# Mutating a nanobody against a STAS/SEC14 domain protein

A proline set within a helix is the most distinctive residue of this site, its nonpolar ring lying among glutamates, a methionine and a valine. It belongs to the target, a STAS/SEC14 domain-containing protein from Sphingomonadaceae, and the binder was a nanobody. Every structure and every effect on binding described here was predicted by computation, and none was measured.

Target sequence: MISVSYEEESGIVCTIASGLASVEEFEAYMPRAVELMQRSRARHGRSLHLVDAADNPVQARDTFDHITEVSSPAMEDEDRCAVIVHSTLARMQINRMGDSFVRRFFADREEARTWLLDEAQAEVGQ

Starting nanobody: EVQLQESGGGLVQAGGSLRLSCAASGSISDYNLMGWYRQAPGKQREVVAVIFKSGITSYVDSVKGRFTISRDNAKNTVYLQMNSLKPEDTAVYYCNVWKKGSRGAGEWGKGTLVTVSS

Predicted starting complex, target first:
Amino acid sequence: MISVSYEEESGIVCTIASGLASVEEFEAYMPRAVELMQRSRARHGRSLHLVDAADNPVQARDTFDHITEVSSPAMEDEDRCAVIVHSTLARMQINRMGDSFVRRFFADREEARTWLLDEAQAEVGQ
Amino acid sequence: EVQLQESGGGLVQAGGSLRLSCAASGSISDYNLMGWYRQAPGKQREVVAVIFKSGITSYVDSVKGRFTISRDNAKNTVYLQMNSLKPEDTAVYYCNVWKKGSRGAGEWGKGTLVTVSS
């Protein structure tokens, strides 16, 4: 299961990923995720994305490859993604997505959120 | 970057069809993400459909099977074919384009009004 919401006060996009995902579930998620990333970009100049993957197992290879292919074109260097993950194997899989934006892993949601808010205020090239 | 102008809106009866066009002032071939959004009175702007540079498309559930997003790079135009229109589809429709390296949410059009009467 995968779902997305938006934290209005902070401009953070919040994704919850739990259990094995299907390609169909991910495709249903994507237009809402894109909408909310654009809203975050309008507010901060970059998207701030919190991904709660604490209950996310290692995904099937075909599903993971599809997620990577579809999501990569929607991302950019200035984006920031905090991933909450407890499993070393799931962390290693997510880390293999490859990308040009900053992704950082956390065990704790409040640490992840704090990091994103700090990154929202940081200016690249100040 | 490019300027966008939507057209094709208007008044249509429920069950009817409209085709929206979003003409860009320059090339759209390098844009990573293009989309149609809508805003009904008193509501937040919401996504309707997106098309990626790769040609992959995604739709919100409320329009799946009724709406089709497409693009014509030679004409620098993004389209939304809207069939089986419902009164709930009444809104101002906006197009948006975004590419890697942009700051913020990219470029937005000024919108075109679609009114669907019962």

Residues are numbered sequentially along each chain, not by an antibody scheme. The starting model placed the nanobody across two helical stretches of the target, one bearing Pro31 and Gln38, the other bearing Val70 and Pro73 and leading into a loop at Glu76. Each variant was built on the best design so far, called the template, and compared with it.

## Serine 58 to alanine

Mutating serine 58 to alanine, in CDR2, left the nanobody a stronger predicted binder. Both side chains rested against the target's Pro31. A proline ring offers a hydroxyl no hydrogen-bonding partner, so a plain methyl group was probably the better neighbor. This variant became the template.

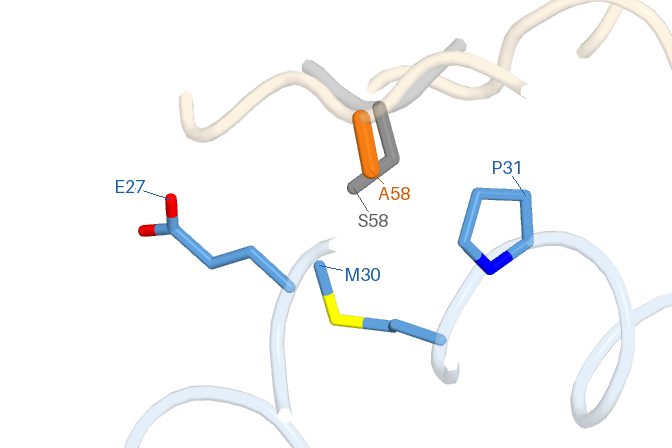
Serine 58 to alanine beside the target's Glu27, Met30 and Pro31, with the old side chain gray, the new one orange and target residues blue. The close-ups each come from a single predicted structure, whose polar contacts are dashed; the text goes by what most predictions agree on, which may be fewer bonds.

## Tryptophan 98 to leucine

In this binder, tryptophan 98 to leucine sharply reduced predicted binding. The CDR3 tryptophan had spanned the target's Gln38, Arg41, Ala74 and Glu76, whereas leucine only grazed Glu76. A broad indole can lie against the long stems of polar side chains, and leucine apparently lacked the reach. Trp98 stayed.

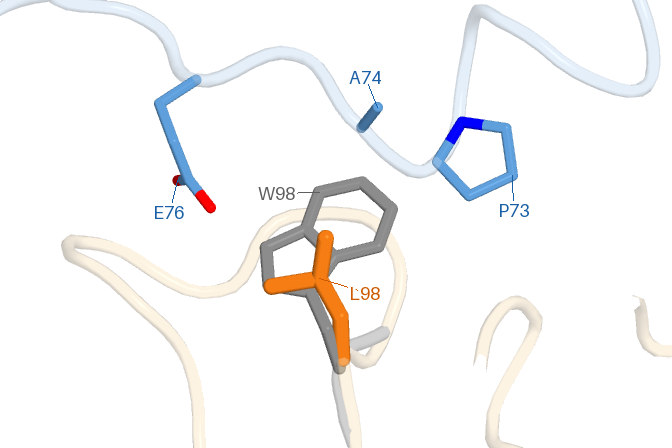
Tryptophan 98 to leucine near the target's Pro73, Ala74 and Glu76, with the old binder laid onto the new pose.

## Isoleucine 56 to phenylalanine

In the isoleucine 56 to phenylalanine variant, the modelled hold on the target was stronger. This CDR2 residue had touched the target's Glu69 and Val70. The ring kept Val70 and exchanged Glu69 for Glu27 and His66, plausibly helping by bridging the two helical stretches.

Elsewhere, the binder's Leu33 met the target's Ala74, and its Val50 met Pro31. The target's Gln38 gained a hydrogen bond from the binder's Tyr37, while losing its contact with Trp98 and its bond to the Ala105 backbone. Phe56 was carried forward.

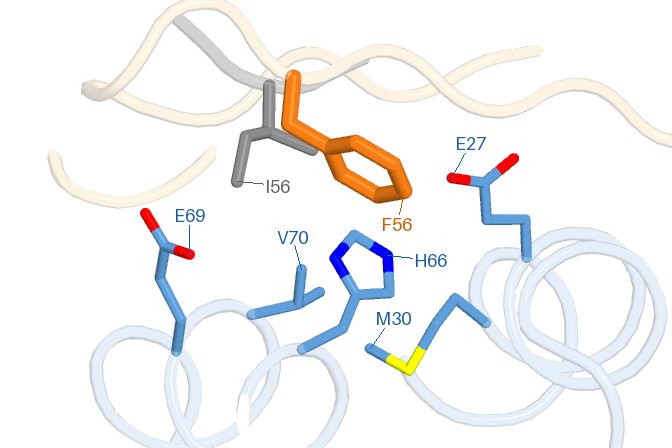
Isoleucine 56 to phenylalanine among the target's Glu27, Met30, His66, Glu69 and Val70.

## Alanine 105 to glutamate

With alanine 105 changed to glutamate in CDR3, binding was likely to be comparable. Alanine had touched the target's Gln38, and the longer glutamate reached Ala42 as well. Its charge found no salt bridge, which may be why the added reach brought no clear benefit. The template was unchanged.

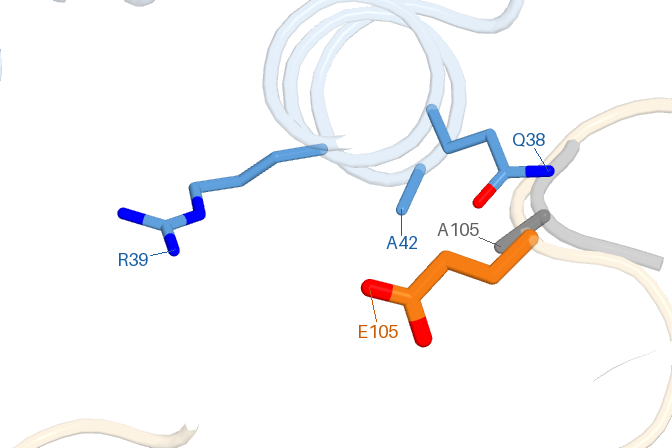
Alanine 105 to glutamate beside the target's Gln38, Arg39 and Ala42.

## Lysine 53 to serine

When lysine 53 to serine was introduced into the template, predicted binding improved. The CDR2 lysine had made no lasting contact, and serine merely brushed the target's Pro73. At the target's Gln38, the binder's Trp98 regained contact and the Tyr37 hydrogen bond disappeared. These shifts explained little, though a small side chain may have let the loop settle more easily. Ser53 joined the template.

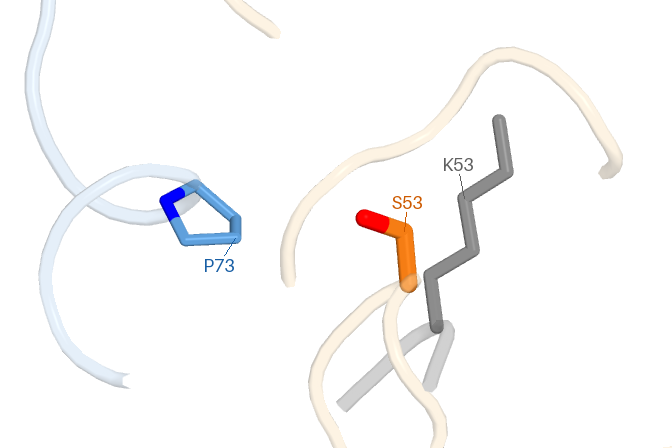
Lysine 53 to serine near the target's Pro73.

## Leucine 33 to isoleucine

Leucine 33 to isoleucine, in CDR1, left an equally good binder by prediction. Leucine had leaned on the target's Val34, and isoleucine touched both Val34 and Ala74. The binder's Phe52 also reached Val34, while Tyr37 bonded to the target's Gln38 and Trp98 lost touch with it. Either isomer seemed to suit this nonpolar spot, and the mutation was not kept.

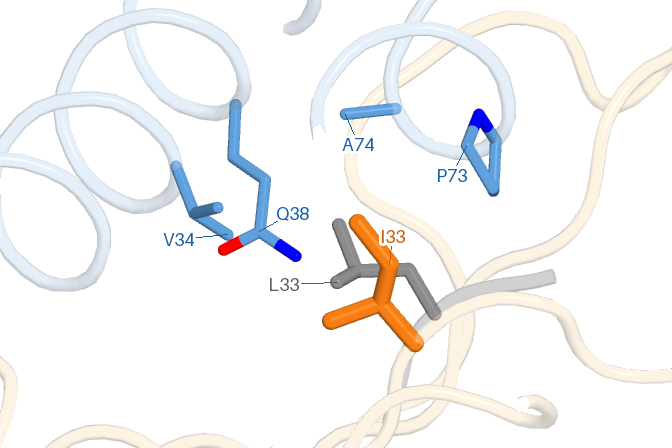
Leucine 33 to isoleucine among the target's Val34, Gln38, Pro73 and Ala74.

## Tryptophan 98 to leucine on the newer template

In this binder too, tryptophan 98 to leucine greatly reduced computed binding. Of the target's Gln38, Arg41, Ala74 and Glu76, leucine retained only Glu76. The binder's nearby Lys100 also lost its contact with Pro73 and its hydrogen bond to the Ser72 backbone, and a new contact between the binder's Arg103 and the target's Val124 did not compensate. The tryptophan may therefore have braced CDR3 as well as covering the target. It was retained.

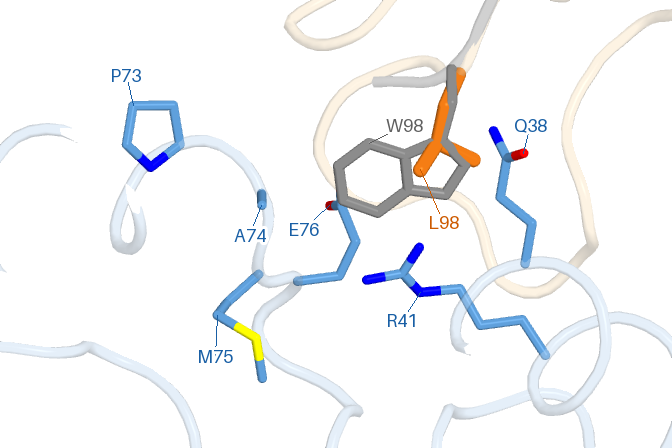
Tryptophan 98 to leucine beside the target's Gln38, Arg41 and the stretch from Pro73 to Glu76.

## Asparagine 32 to leucine, leucine 33 to phenylalanine, serine 53 to tyrosine and alanine 105 to glycine

In the variant combining asparagine 32 to leucine, leucine 33 to phenylalanine, serine 53 to tyrosine and alanine 105 to glycine, the predicted hold was far weaker. In the template, Asn32 had rested on the target's Pro73, Ser53 had grazed it, and Leu33 had met Val34. Ala105 had touched Gln38 and Ala42, with a backbone hydrogen bond to Gln38.

The variant could not be placed reliably on the target, so its contacts were unknown. Added rings might have crowded the interface, or glycine might have loosened CDR3, but no single mutation could be blamed. None was kept.

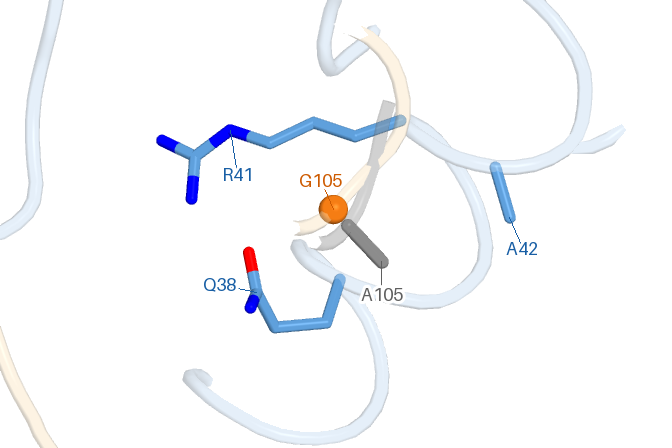
Alanine 105 to glycine near the target's Gln38, Arg41 and Ala42, with the variant laid onto the earlier design's pose.

## Lysine 100 to leucine

With lysine 100 changed to leucine, binding was likely to be much poorer. The CDR3 lysine had hydrogen-bonded to the backbone of the target's Ser72 and Met75 and lain against Pro73 and Glu76. The leucine variant yielded no trustworthy pose. Carbonyls exposed at the end of a helix welcome a positively charged donor, and leucine presumably could not fill that role. Lys100 stayed.

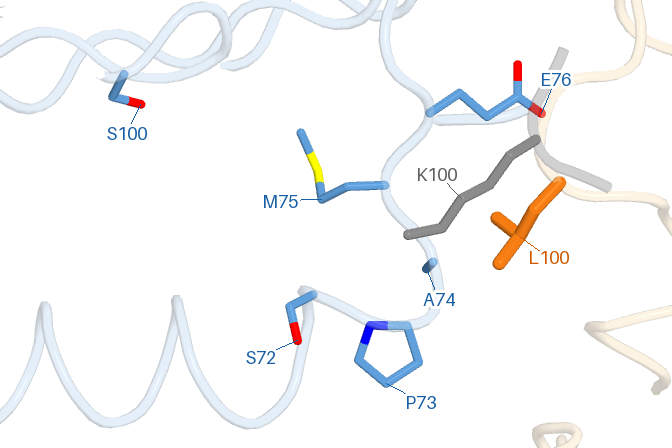
Lysine 100 to leucine by the target's stretch from Ser72 to Glu76.

## Phenylalanine 52 to glutamine

When phenylalanine 52 to glutamine was introduced into CDR2, modelled binding was essentially unchanged. The ring had lain against the target's Met30. Glutamine instead hydrogen-bonded to the Val70 backbone and touched Pro73, which the binder's Asn32 ceased to contact. The gains and losses seemed to cancel, and the template stood.

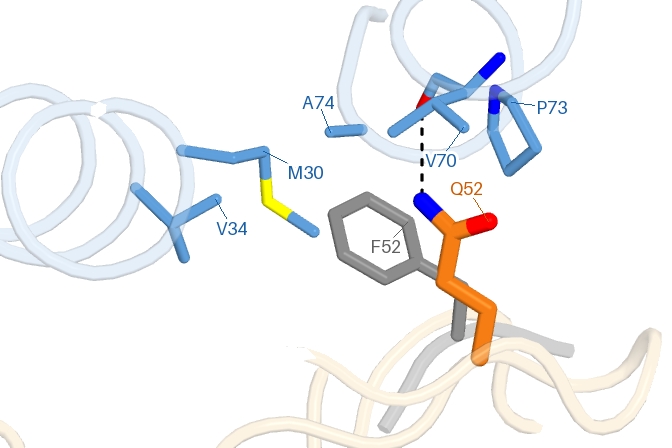
Phenylalanine 52 to glutamine among the target's Met30, Val34, Val70, Pro73 and Ala74.

## Leucine 33 to isoleucine, phenylalanine 52 to leucine, tyrosine 59 to valine and alanine 105 to glutamate

Together, leucine 33 to isoleucine, phenylalanine 52 to leucine, tyrosine 59 to valine and alanine 105 to glutamate left a stronger predicted binder. Ile33 added the target's Ala74 to the existing Val34 contact. Leu52 traded firm contact with Met30 for light touches on Met30, Val70, Pro73 and Ala74. In CDR2, Val59 only skimmed Pro31, as tyrosine had. Glu105 still met Gln38 and Ala42, but without the backbone hydrogen bond to Gln38.

The binder's Asn96 also lost its bond to the target's Gln38, while its Ser54 gained a hydrogen bond to the Val70 backbone and a contact with Pro73. CDR2 may have seated more closely. Ile33 and Glu105 had each been neutral alone and the other mutations were never isolated, so the credit belonged to the set. All four entered the template.

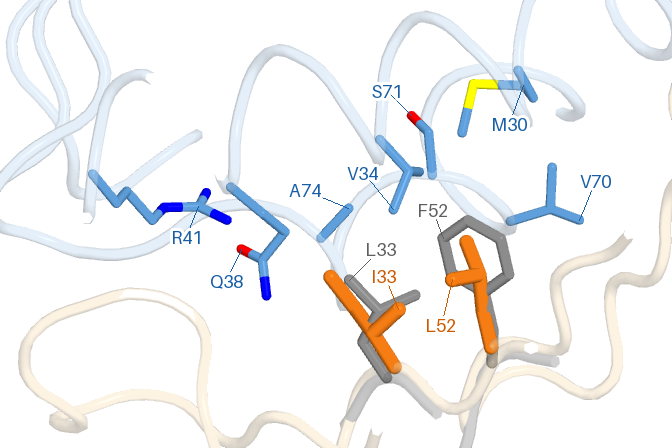
Phenylalanine 52 to leucine and leucine 33 to isoleucine, with target residues including Met30, Val34, Val70 and Ala74.

## Phenylalanine 56 to lysine

In this binder, phenylalanine 56 to lysine reduced predicted binding. The ring had by now been nestling against the target's Phe26, Glu27, Met30 and Val70. Lysine kept only Val70 and formed no salt bridge with Glu27. The binder's Asn32 and Ser54 both left Pro73, and Ser54 lost its bond to the Val70 backbone. As with the earlier isoleucine, a nonaromatic side chain seemed to cover this patch less well. Phe56 stayed.

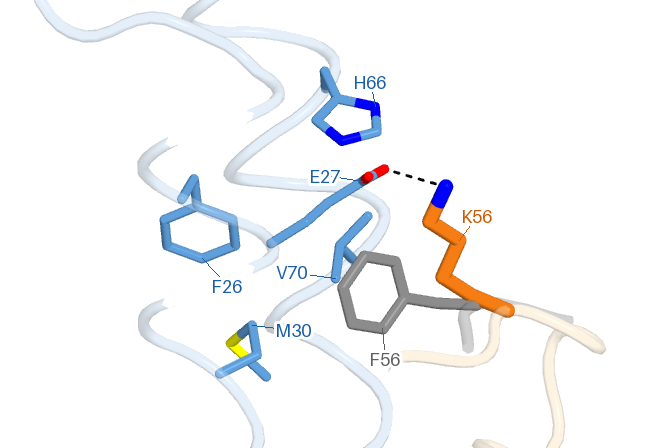
Phenylalanine 56 to lysine among the target's Phe26, Glu27, Met30, His66 and Val70.

## Valine 50 to isoleucine

In the valine 50 to isoleucine variant, the computed hold on the target was about the same. This CDR2 valine had sat against the target's Pro31 and Val34, and isoleucine also reached Met30. Valine apparently covered the patch well enough already, and it was retained.

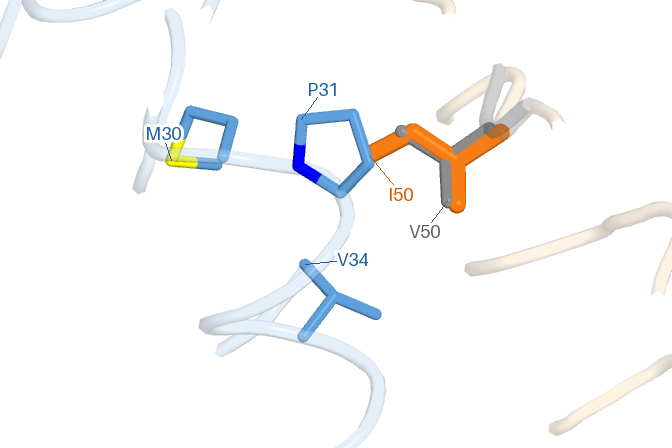
Valine 50 to isoleucine against the target's Met30, Pro31 and Val34.

## Glycine 104 to serine

With glycine 104 changed to serine, binding was expected to be comparable. The CDR3 glycine had grazed the target's Arg41 and Ala42, and serine added only a faint touch on Gln38. The position seemed too peripheral for so small a change to matter. The mutation was not adopted.

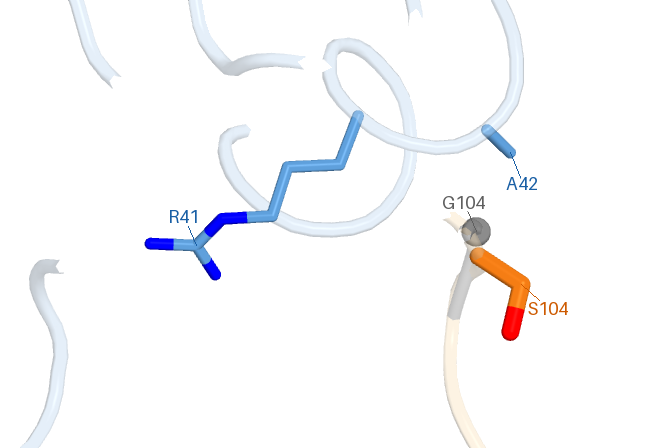
Glycine 104 to serine near the target's Arg41 and Ala42.

## Serine 53 to phenylalanine

When serine 53 to phenylalanine was introduced into the template, predicted binding weakened. Serine had brushed the target's Pro73, but the ring found no stable partner. The binder's adjacent Ser54 lost both its Pro73 contact and its hydrogen bond to the Val70 backbone. Together with the earlier lysine result, this suggested that bulk here unsettled CDR2. Ser53 stayed.

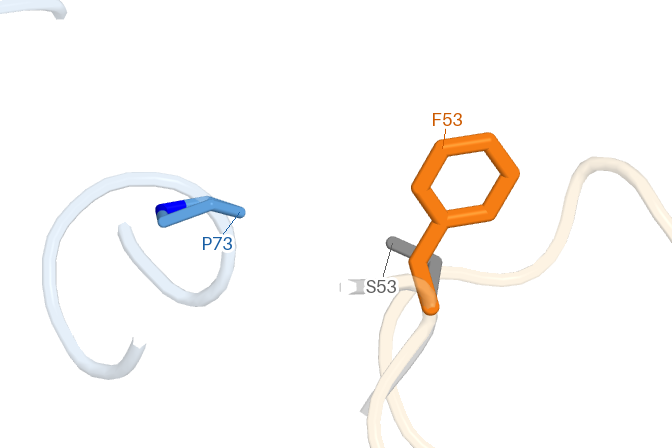
Serine 53 to phenylalanine near the target's Pro73.

## Valine 50 to leucine

Valine 50 to leucine left the nanobody an equally good binder in the predictions. Leucine touched the target's Pro31 and Val34 just as valine had, so the patch appeared to accept any of the branched aliphatic residues tried. The template kept Val50.

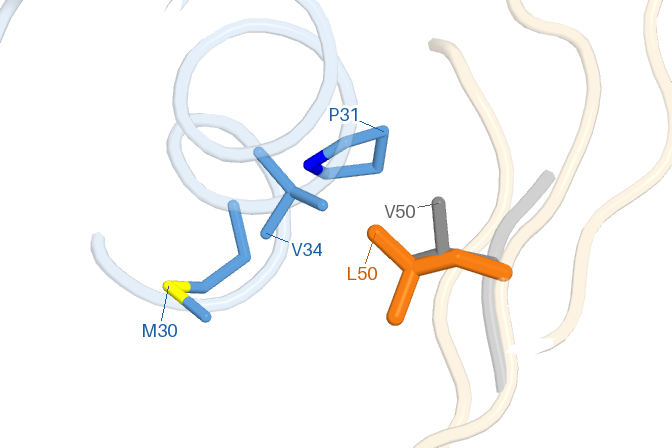
Valine 50 to leucine against the target's Met30, Pro31 and Val34.

## The final design and what the target wants

The best design carried Ile33, Leu52, Ser53, Phe56, Ala58, Val59 and Glu105. It was predicted to bind far better than the starting nanobody, and its interface was modelled with confidence.

Final nanobody: EVQLQESGGGLVQAGGSLRLSCAASGSISDYNIMGWYRQAPGKQREVVAVILSSGFTAVVDSVKGRFTISRDNAKNTVYLQMNSLKPEDTAVYYCNVWKKGSRGEGEWGKGTLVTVSS

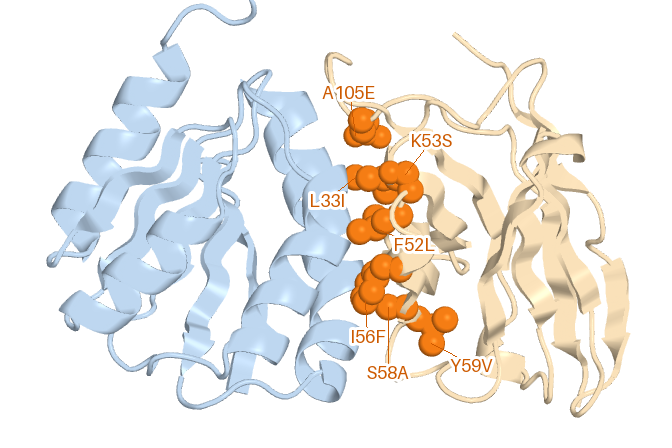
The final complex, with the target pale blue, the binder pale orange and side chains that differ from the start shown as orange spheres.

The predictions favored nonpolar cover for the target's Pro31 and Val34: alanine over serine at binder position 58, valine, isoleucine or leucine at 50, and leucine or isoleucine at 33. They favored an aromatic ring at 56, against the target's Phe26, Glu27, Met30 and Val70. In CDR3 they favored the broad Trp98 across the target's Gln38, Arg41 and Glu76, and the long, charged Lys100 beside Pro73 and Glu76.

A small residue was preferred at binder position 53, next to Ser54 and its hydrogen bond to the target's Val70 backbone. Positions 52, 104 and 105 tolerated some variation. The framework also took part in the final model, though it was never mutated: the binder's Tyr37 and Val47 met the target's Glu35, and its Lys64 formed a salt bridge with Glu24.

The predictions argued most strongly against leucine at binder position 98 or 100, and also against lysine at 56 and bulky side chains at 53.